Shaping a nanobody interface on a PqqD family chaperone

This site posed a mixed chemical problem: a binder had to cover greasy side chains, satisfy the backbone polar groups of an exposed strand, and accommodate the charged residues around both. The target was a PqqD family peptide modification chaperone from Actinomycetota, possibly just one domain of it, and the binder was a nanobody. All complexes were modeled, and the binding outcomes are predictions drawn from them, not measurements.

Target sequence: MKTADDRAVEWVDDEAVVLNPETGDLHYLNAQAAIVYALILEHGYEGGLAEARRMFGAEKGFEGQLAELLADMVERGLLVDG

Starting nanobody: QVQLQESGGGLVQAGGSLRLSCAASGSTSSINAMGWYRQAPGKEREFVAGIFRSGGTFYADSVKGRFTISRDNDTVYLQMNSLKPEDTAVYYCAADESRYIVSVDSFDYWGQGTQVTVSS

This is the structural model for those sequences.
Amino acid sequence: MKTADDRAVEWVDDEAVVLNPETGDLHYLNAQAAIVYALILEHGYEGGLAEARRMFGAEKGFEGQLAELLADMVERGLLVDG
Amino acid sequence: QVQLQESGGGLVQAGGSLRLSCAASGSTSSINAMGWYRQAPGKEREFVAGIFRSGGTFYADSVKGRFTISRDNDTVYLQMNSLKPEDTAVYYCAADESRYIVSVDSFDYWGQGTQVTVSS
Repeated sequence: MKTADDRAVEWVDDEAVVLNPETGDLHYLNAQAAIVYALILEHGYEGGLAEARRMFGAEKGFEGQLAELLADMVERGLLVDG
Repeated sequence: QVQLQESGGGLVQAGGSLRLSCAASGSTSSINAMGWYRQAPGKEREFVAGIFRSGGTFYADSVKGRFTISRDNDTVYLQMNSLKPEDTAVYYCAADESRYIVSVDSFDYWGQGTQVTVSS
């Protein structure tokens, strides 16, 4: 898994807006989504998940929430096979 | 099912202010984001502002600094200041079940719209 290429990202406070310029699709990411997306962009998929687990992994229900968020990113084309 | 009811539209002079409200009813526990769209005559419907249940807000560039979205339980508000004739449109409330990411043009539920007219 990796972040999809050729995306325009604007960071607004602790949130993000992601544009796919090829399709015109526009996605608004809340603070939780924006942090995870930023970590994956910076560290790669495995490294970003390791950082997210280090920062938030002690929170109740984190792994379930992370799985749901990652699936949402895949569905919206923010994460792709790679 | 979720029903959305807008109110607060009307006629206002340029430079004025207006506050829109949208009450959600029905299966509202499934709603994680609410927002506003608008459609001017002869134009495509465009996103205006949205708010996650968690409190995060996001705005179209054309309204940043002039419009403020807020939420009280299942009611969302749009405070519109410094209104311009270009803001004239039918304003639609929308709601979405997605918890983390909202995609423009894919909101699940829509209201019937309220007319906002800004005279010069």

Numbering runs sequentially along each chain, with no antibody scheme. At the start, nanobody CDR3 ran along the target strand, with Val104, Val102 and Tyr100 pairing backbones with target Leu26, Tyr28 and Asn30. Nanobody Ile101 lay between strand and helix, while CDR2 touched the region around target Tyr28. Each candidate was built on and compared with the template, meaning the best design up to that point.

G56F + F58Y + R99E was predicted to improve binding and became the template. In CDR2, Gly56 had only grazed target Glu15, whereas Phe56 covered Val12, Glu15, Val17 and Tyr28. Tyr58 left target Tyr28 for Val17 and Leu26 and hydrogen bonded to Glu10. In CDR3, Glu99 gave up the salt bridge to target Glu68 but kept the backbone bond to Asn30. Burying the hydrophobic strand face plausibly outweighed that loss, although no mutation was tested alone.

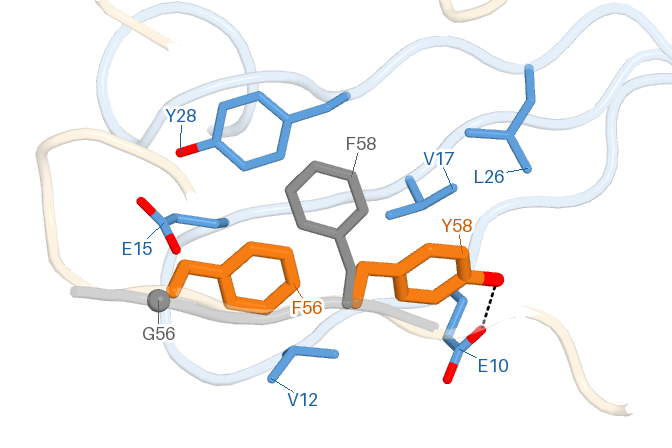
G56F and F58Y near target Val12, Val17 and Tyr28, with the old binder laid onto the new pose, old side chains gray, new ones orange and target residues blue. The close-ups each come from a single predicted structure, whose polar contacts are dashed; only those that persist from model to model count as bonds in the text.

Y100S + S103N was inferior by the score. Ser100 preserved the backbone pairing with target Asn30 but lost the ring's packing against helix residues Gln32 and Leu69. Asn103 merely rested on target His27, where serine had hydrogen bonded to both His27 and Arg76. Either loss could have been responsible.

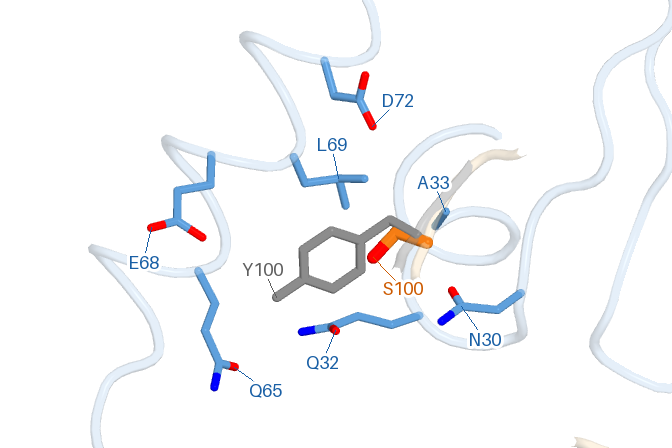
Y100S beside target Asn30, Gln32 and Leu69.

With S54W + V102L, predicted binding was severely impaired. Ser54 had been hydrogen bonding to target Glu15, and Val102 had both paired with and packed against Tyr28. The candidate had no reliable docking position, so added bulk at either site was only a suspect.

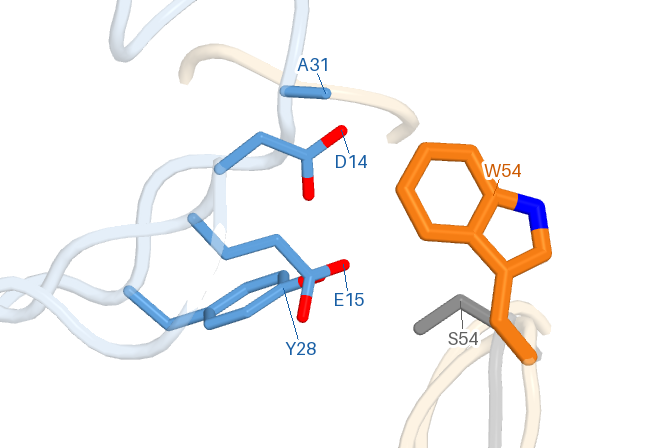
S54W near target Asp14, Glu15 and Tyr28, with the variant laid onto the earlier pose.

I101L + V104N came out far inferior by the score, and its placement was uncertain. Ile101 had filled a pocket lined by target Leu29, Leu69, Met73 and Leu78, while Val104 had gripped Leu26. Both mutations removed beta-branched residues, which favor extended backbone, and asparagine also brought a polar group to a greasy contact.

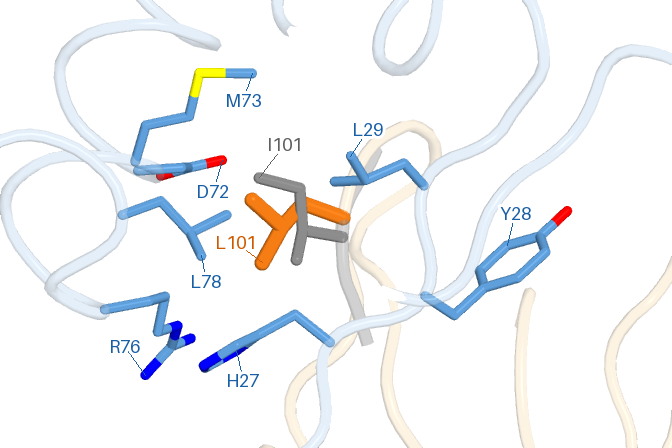
I101L among target Leu29, Met73, Arg76 and Leu78.

F52Y + F56W was predicted to impair binding. Tyr52 touched target Tyr28 just as phenylalanine had. Trp56 retained Val12, Val17 and Tyr28 but lost Glu15, and nanobody Tyr58 slipped off Val17. The larger rings may have fitted less well, despite a new hydrogen bond from nanobody Ser54 to target Tyr28.

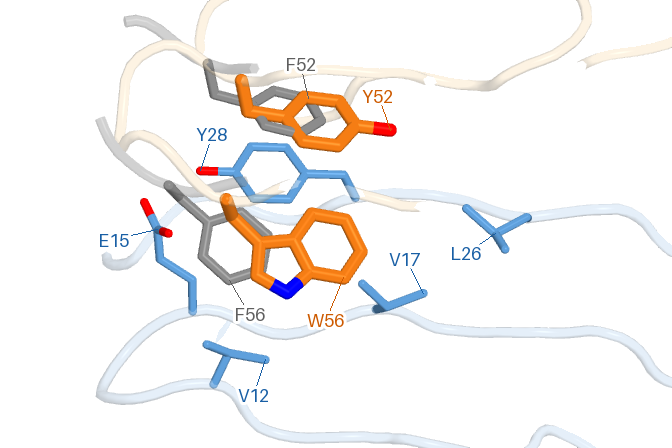
F52Y and F56W around target Val12, Val17 and Tyr28.

F52M + V102A impaired predicted binding greatly. Phe52 and Val102 had both leaned on target Tyr28, and the candidate could not be placed with confidence. A flexible methionine and a small alanine would probably support that ring less well, and alanine is also a weaker strand former.

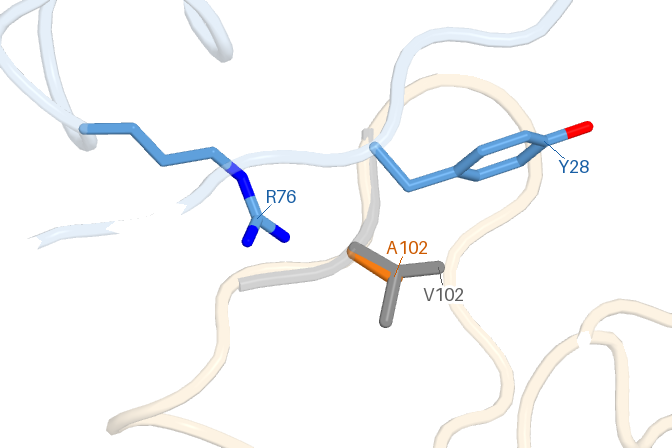
V102A next to target Tyr28 and Arg76.

I101V + D105S proved superior by the score and was carried forward. Asp105 had sat close to target Asp25, one negative charge beside another; Ser105 instead hydrogen bonded to it through both backbone and side chain. Nanobody Ser106 also gained a bond to target Arg76. Val101 still touched Leu29, Asp72 and Arg76 but reached less of the pocket, so relief of repulsion was the likelier source of the gain.

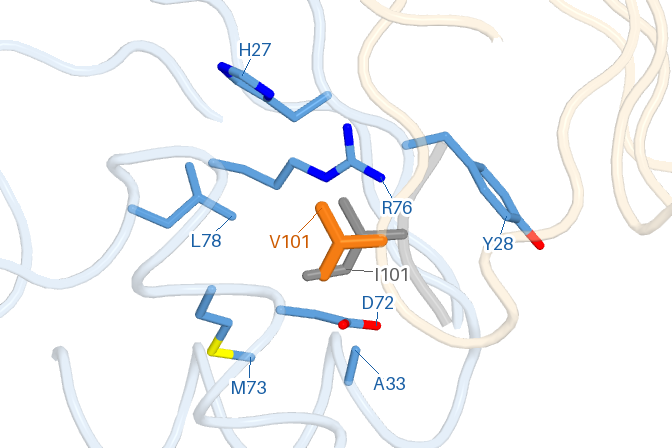
I101V near target Asp72, Met73 and Arg76.

For S54E + S106T, the prediction was impaired binding. Thr106 kept serine's hydrogen bond to target Arg76, but Glu54 lost the bond to Glu15 and hardly met that residue. An acid facing an acidic stretch of the target seemed the more probable cause.

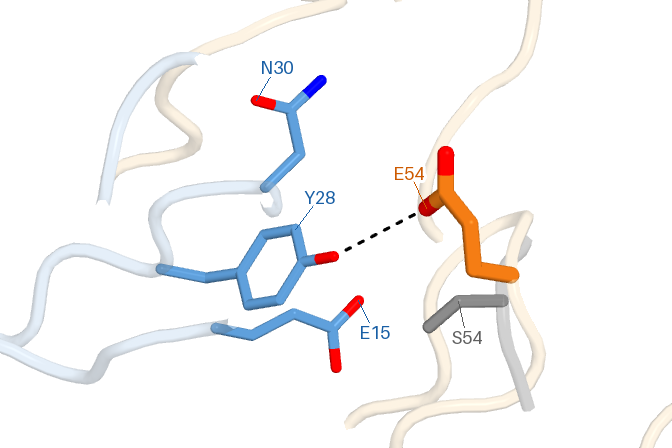
S54E near target Glu15 and Tyr28.

F56L + Y58W was about level by the score, and the template stayed. Leu56 held target Val12 and Tyr28 but released Glu15 and Val17, while Trp58 added Glu10 to tyrosine's contacts with Val17 and Leu26. The larger residue may have compensated for the smaller one.

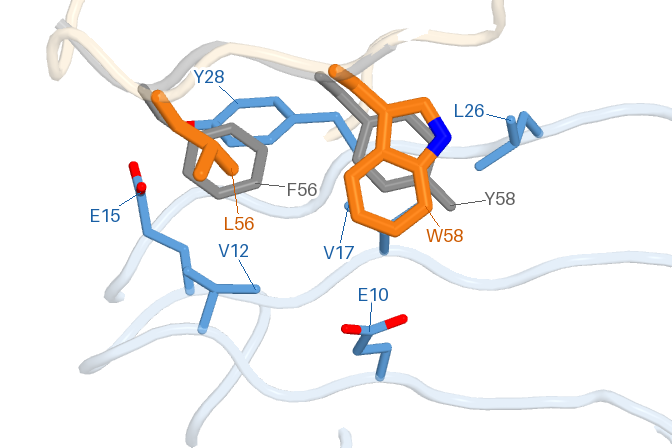
F56L and Y58W over target Glu10, Val12, Val17 and Tyr28.

F52Y + D96S ended up inferior by the score. Position 96 had no lasting target contact as either residue, Tyr52 stayed on target Tyr28, and nanobody Ser54 again bonded to that tyrosine. These contacts did not explain the decline, though both candidates containing F52Y had now lost ground.

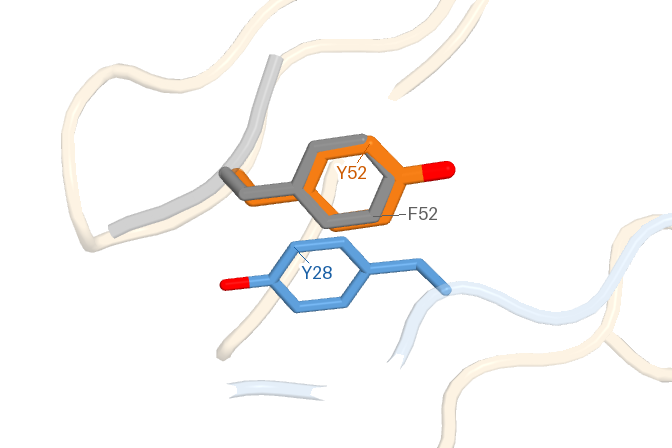
F52Y against target Tyr28.

Y100E + V101N was predicted to impair binding drastically, and no dependable pose emerged. Tyr100 had lain on target Gln32, Glu68 and Leu69, and Val101 on Leu29, Asp72 and Arg76. The pair presumably put an acid near Glu68 and an amide into a largely nonpolar pocket.

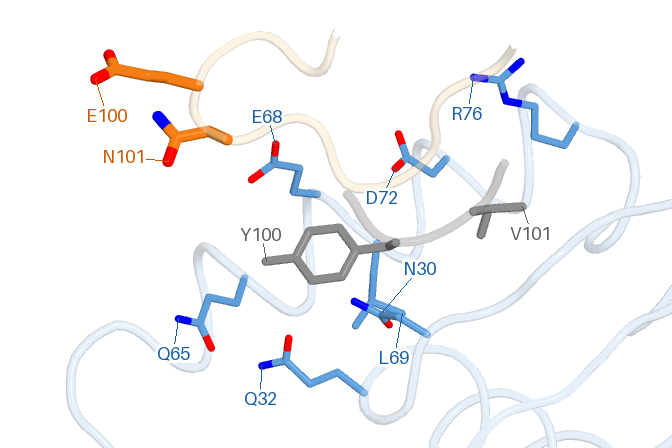
Y100E and V101N near target Glu68, Leu69 and Asp72, with the variant laid onto the earlier pose.

V101W + V102W was far inferior by the score. The valines had occupied the middle of the paired strand, one against target Leu29 and the other bonded to Tyr28. With no trustworthy pose to inspect, crowding by two indole rings was a reasonable guess.

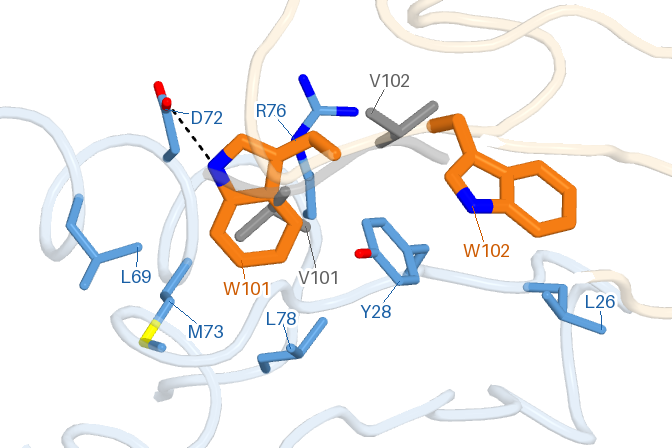
V101W and V102W near target Tyr28, Leu69 and Met73.

S54R + E97L improved predicted binding and became the template. Where Ser54 had offered a hydrogen bond to target Glu15, Arg54 formed salt bridges with Asp14 and Glu15 and lay against Val12. Neighboring nanobody Arg53 also engaged Glu15 and made a backbone bond to Tyr28, though some packing was lost at positions 56, 58 and 101. Residue 97 made no persistent contact before or after. Charge complementarity was thus the natural reading, consistent with the poorer candidates carrying Glu54 or Trp54.

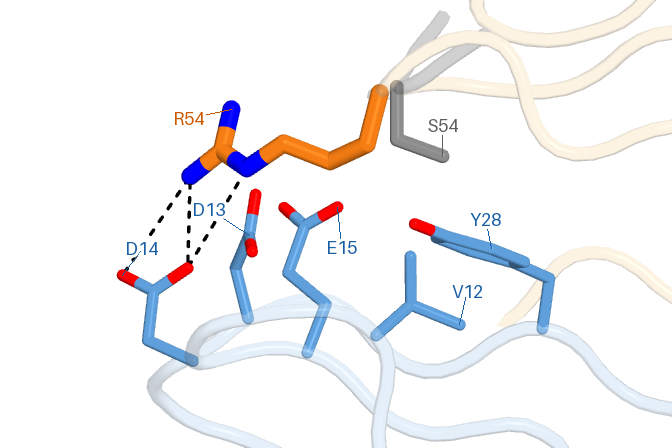
S54R near target Val12, Asp14 and Glu15, with the old binder laid onto the new pose.

E99H + V101I was superior by the score, and both mutations were kept. His99 maintained the backbone bond to target Asn30 while removing a negative charge near an acidic target. The restored Ile101 held Leu29 and Arg76 and reached Leu69 and Met73, though it no longer touched Leu78. Fuller pocket filling may have helped, which would suggest that the earlier valine had been only tolerated.

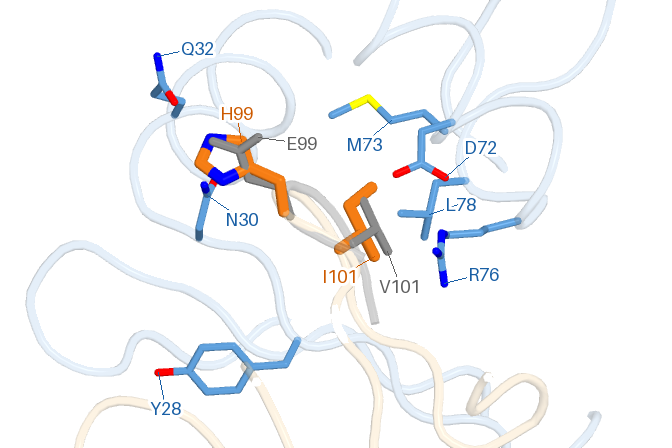
E99H and V101I near target Asn30, Met73 and Arg76.

V102L + S103L brought a large predicted impairment of binding, with no convincing pose. Val102 had paired with the backbone of target Tyr28, and a leucine side chain at 103 could not reproduce serine's hydrogen bonds to His27 and Arg76. Every candidate replacing Val102 had fared very badly, although always with a second mutation.

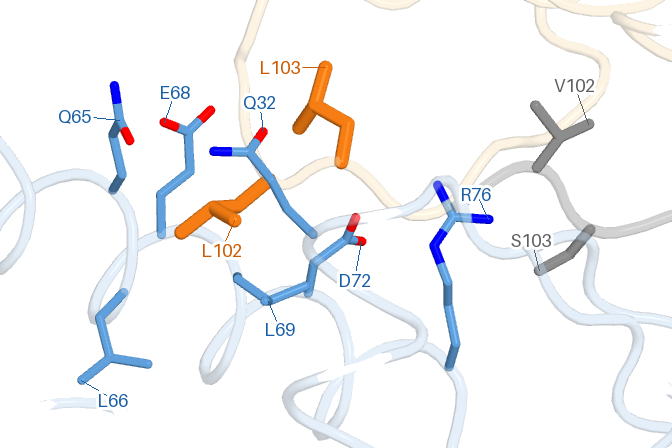
V102L and S103L with target Leu69, Asp72 and Arg76, the variant laid onto the earlier pose.

R53N + S105A was predicted to impair binding. Asn53 retained the backbone bond and packing with target Tyr28 but lost the salt bridge to Glu15, and Ala105 let go of Asp25. Both mutations removed a partner for a target carboxylate, which probably explained the drop.

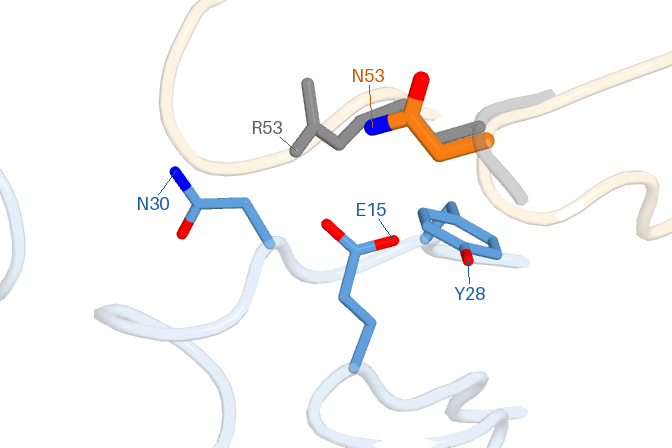
R53N beside target Glu15 and Tyr28.

The best design overall carried S54R + G56F + F58Y + E97L + R99H + D105S relative to the start. It was far superior to the starting nanobody by the score, and its interface was modeled with confidence.

Final nanobody: QVQLQESGGGLVQAGGSLRLSCAASGSTSSINAMGWYRQAPGKEREFVAGIFRRGFTYYADSVKGRFTISRDNDTVYLQMNSLKPEDTAVYYCAADLSHYIVSVSSFDYWGQGTQVTVSS

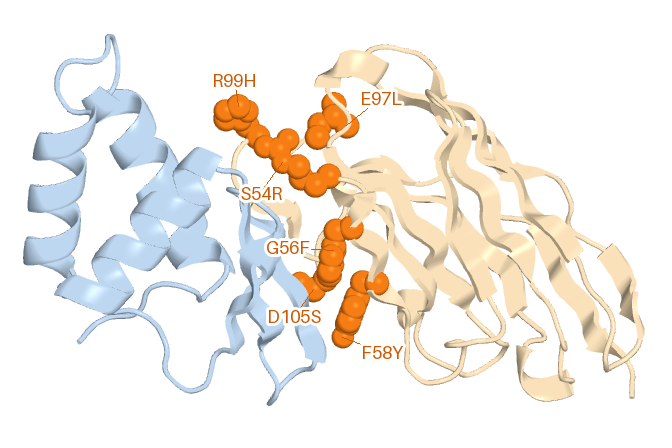
The final complex, with the target pale blue, the binder pale orange and side chains that differ from the start as orange spheres.

For this target, the predictions favored a CDR3 strand paired with Leu26, Tyr28 and Asn30. Along it, they preferred an aromatic at binder position 100 against the helices, isoleucine at 101 in the hydrophobic pocket, and valines at 102 and 104. Serine suited 103, facing target His27 and Arg76, and 105, facing Asp25. In CDR2, they favored phenylalanine at 52, hydrophobic cover from 56 and 58 over target Val12, Val17, Leu26 and Tyr28, and arginines at 53 and 54 toward the acidic Asp13, Asp14 and Glu15. Since mutations came in groups, these preferences remain inferences. The things to avoid were acids facing target acids, polar or oversized residues at 101, tyrosine at 52, and loss of beta-branching along the paired strand.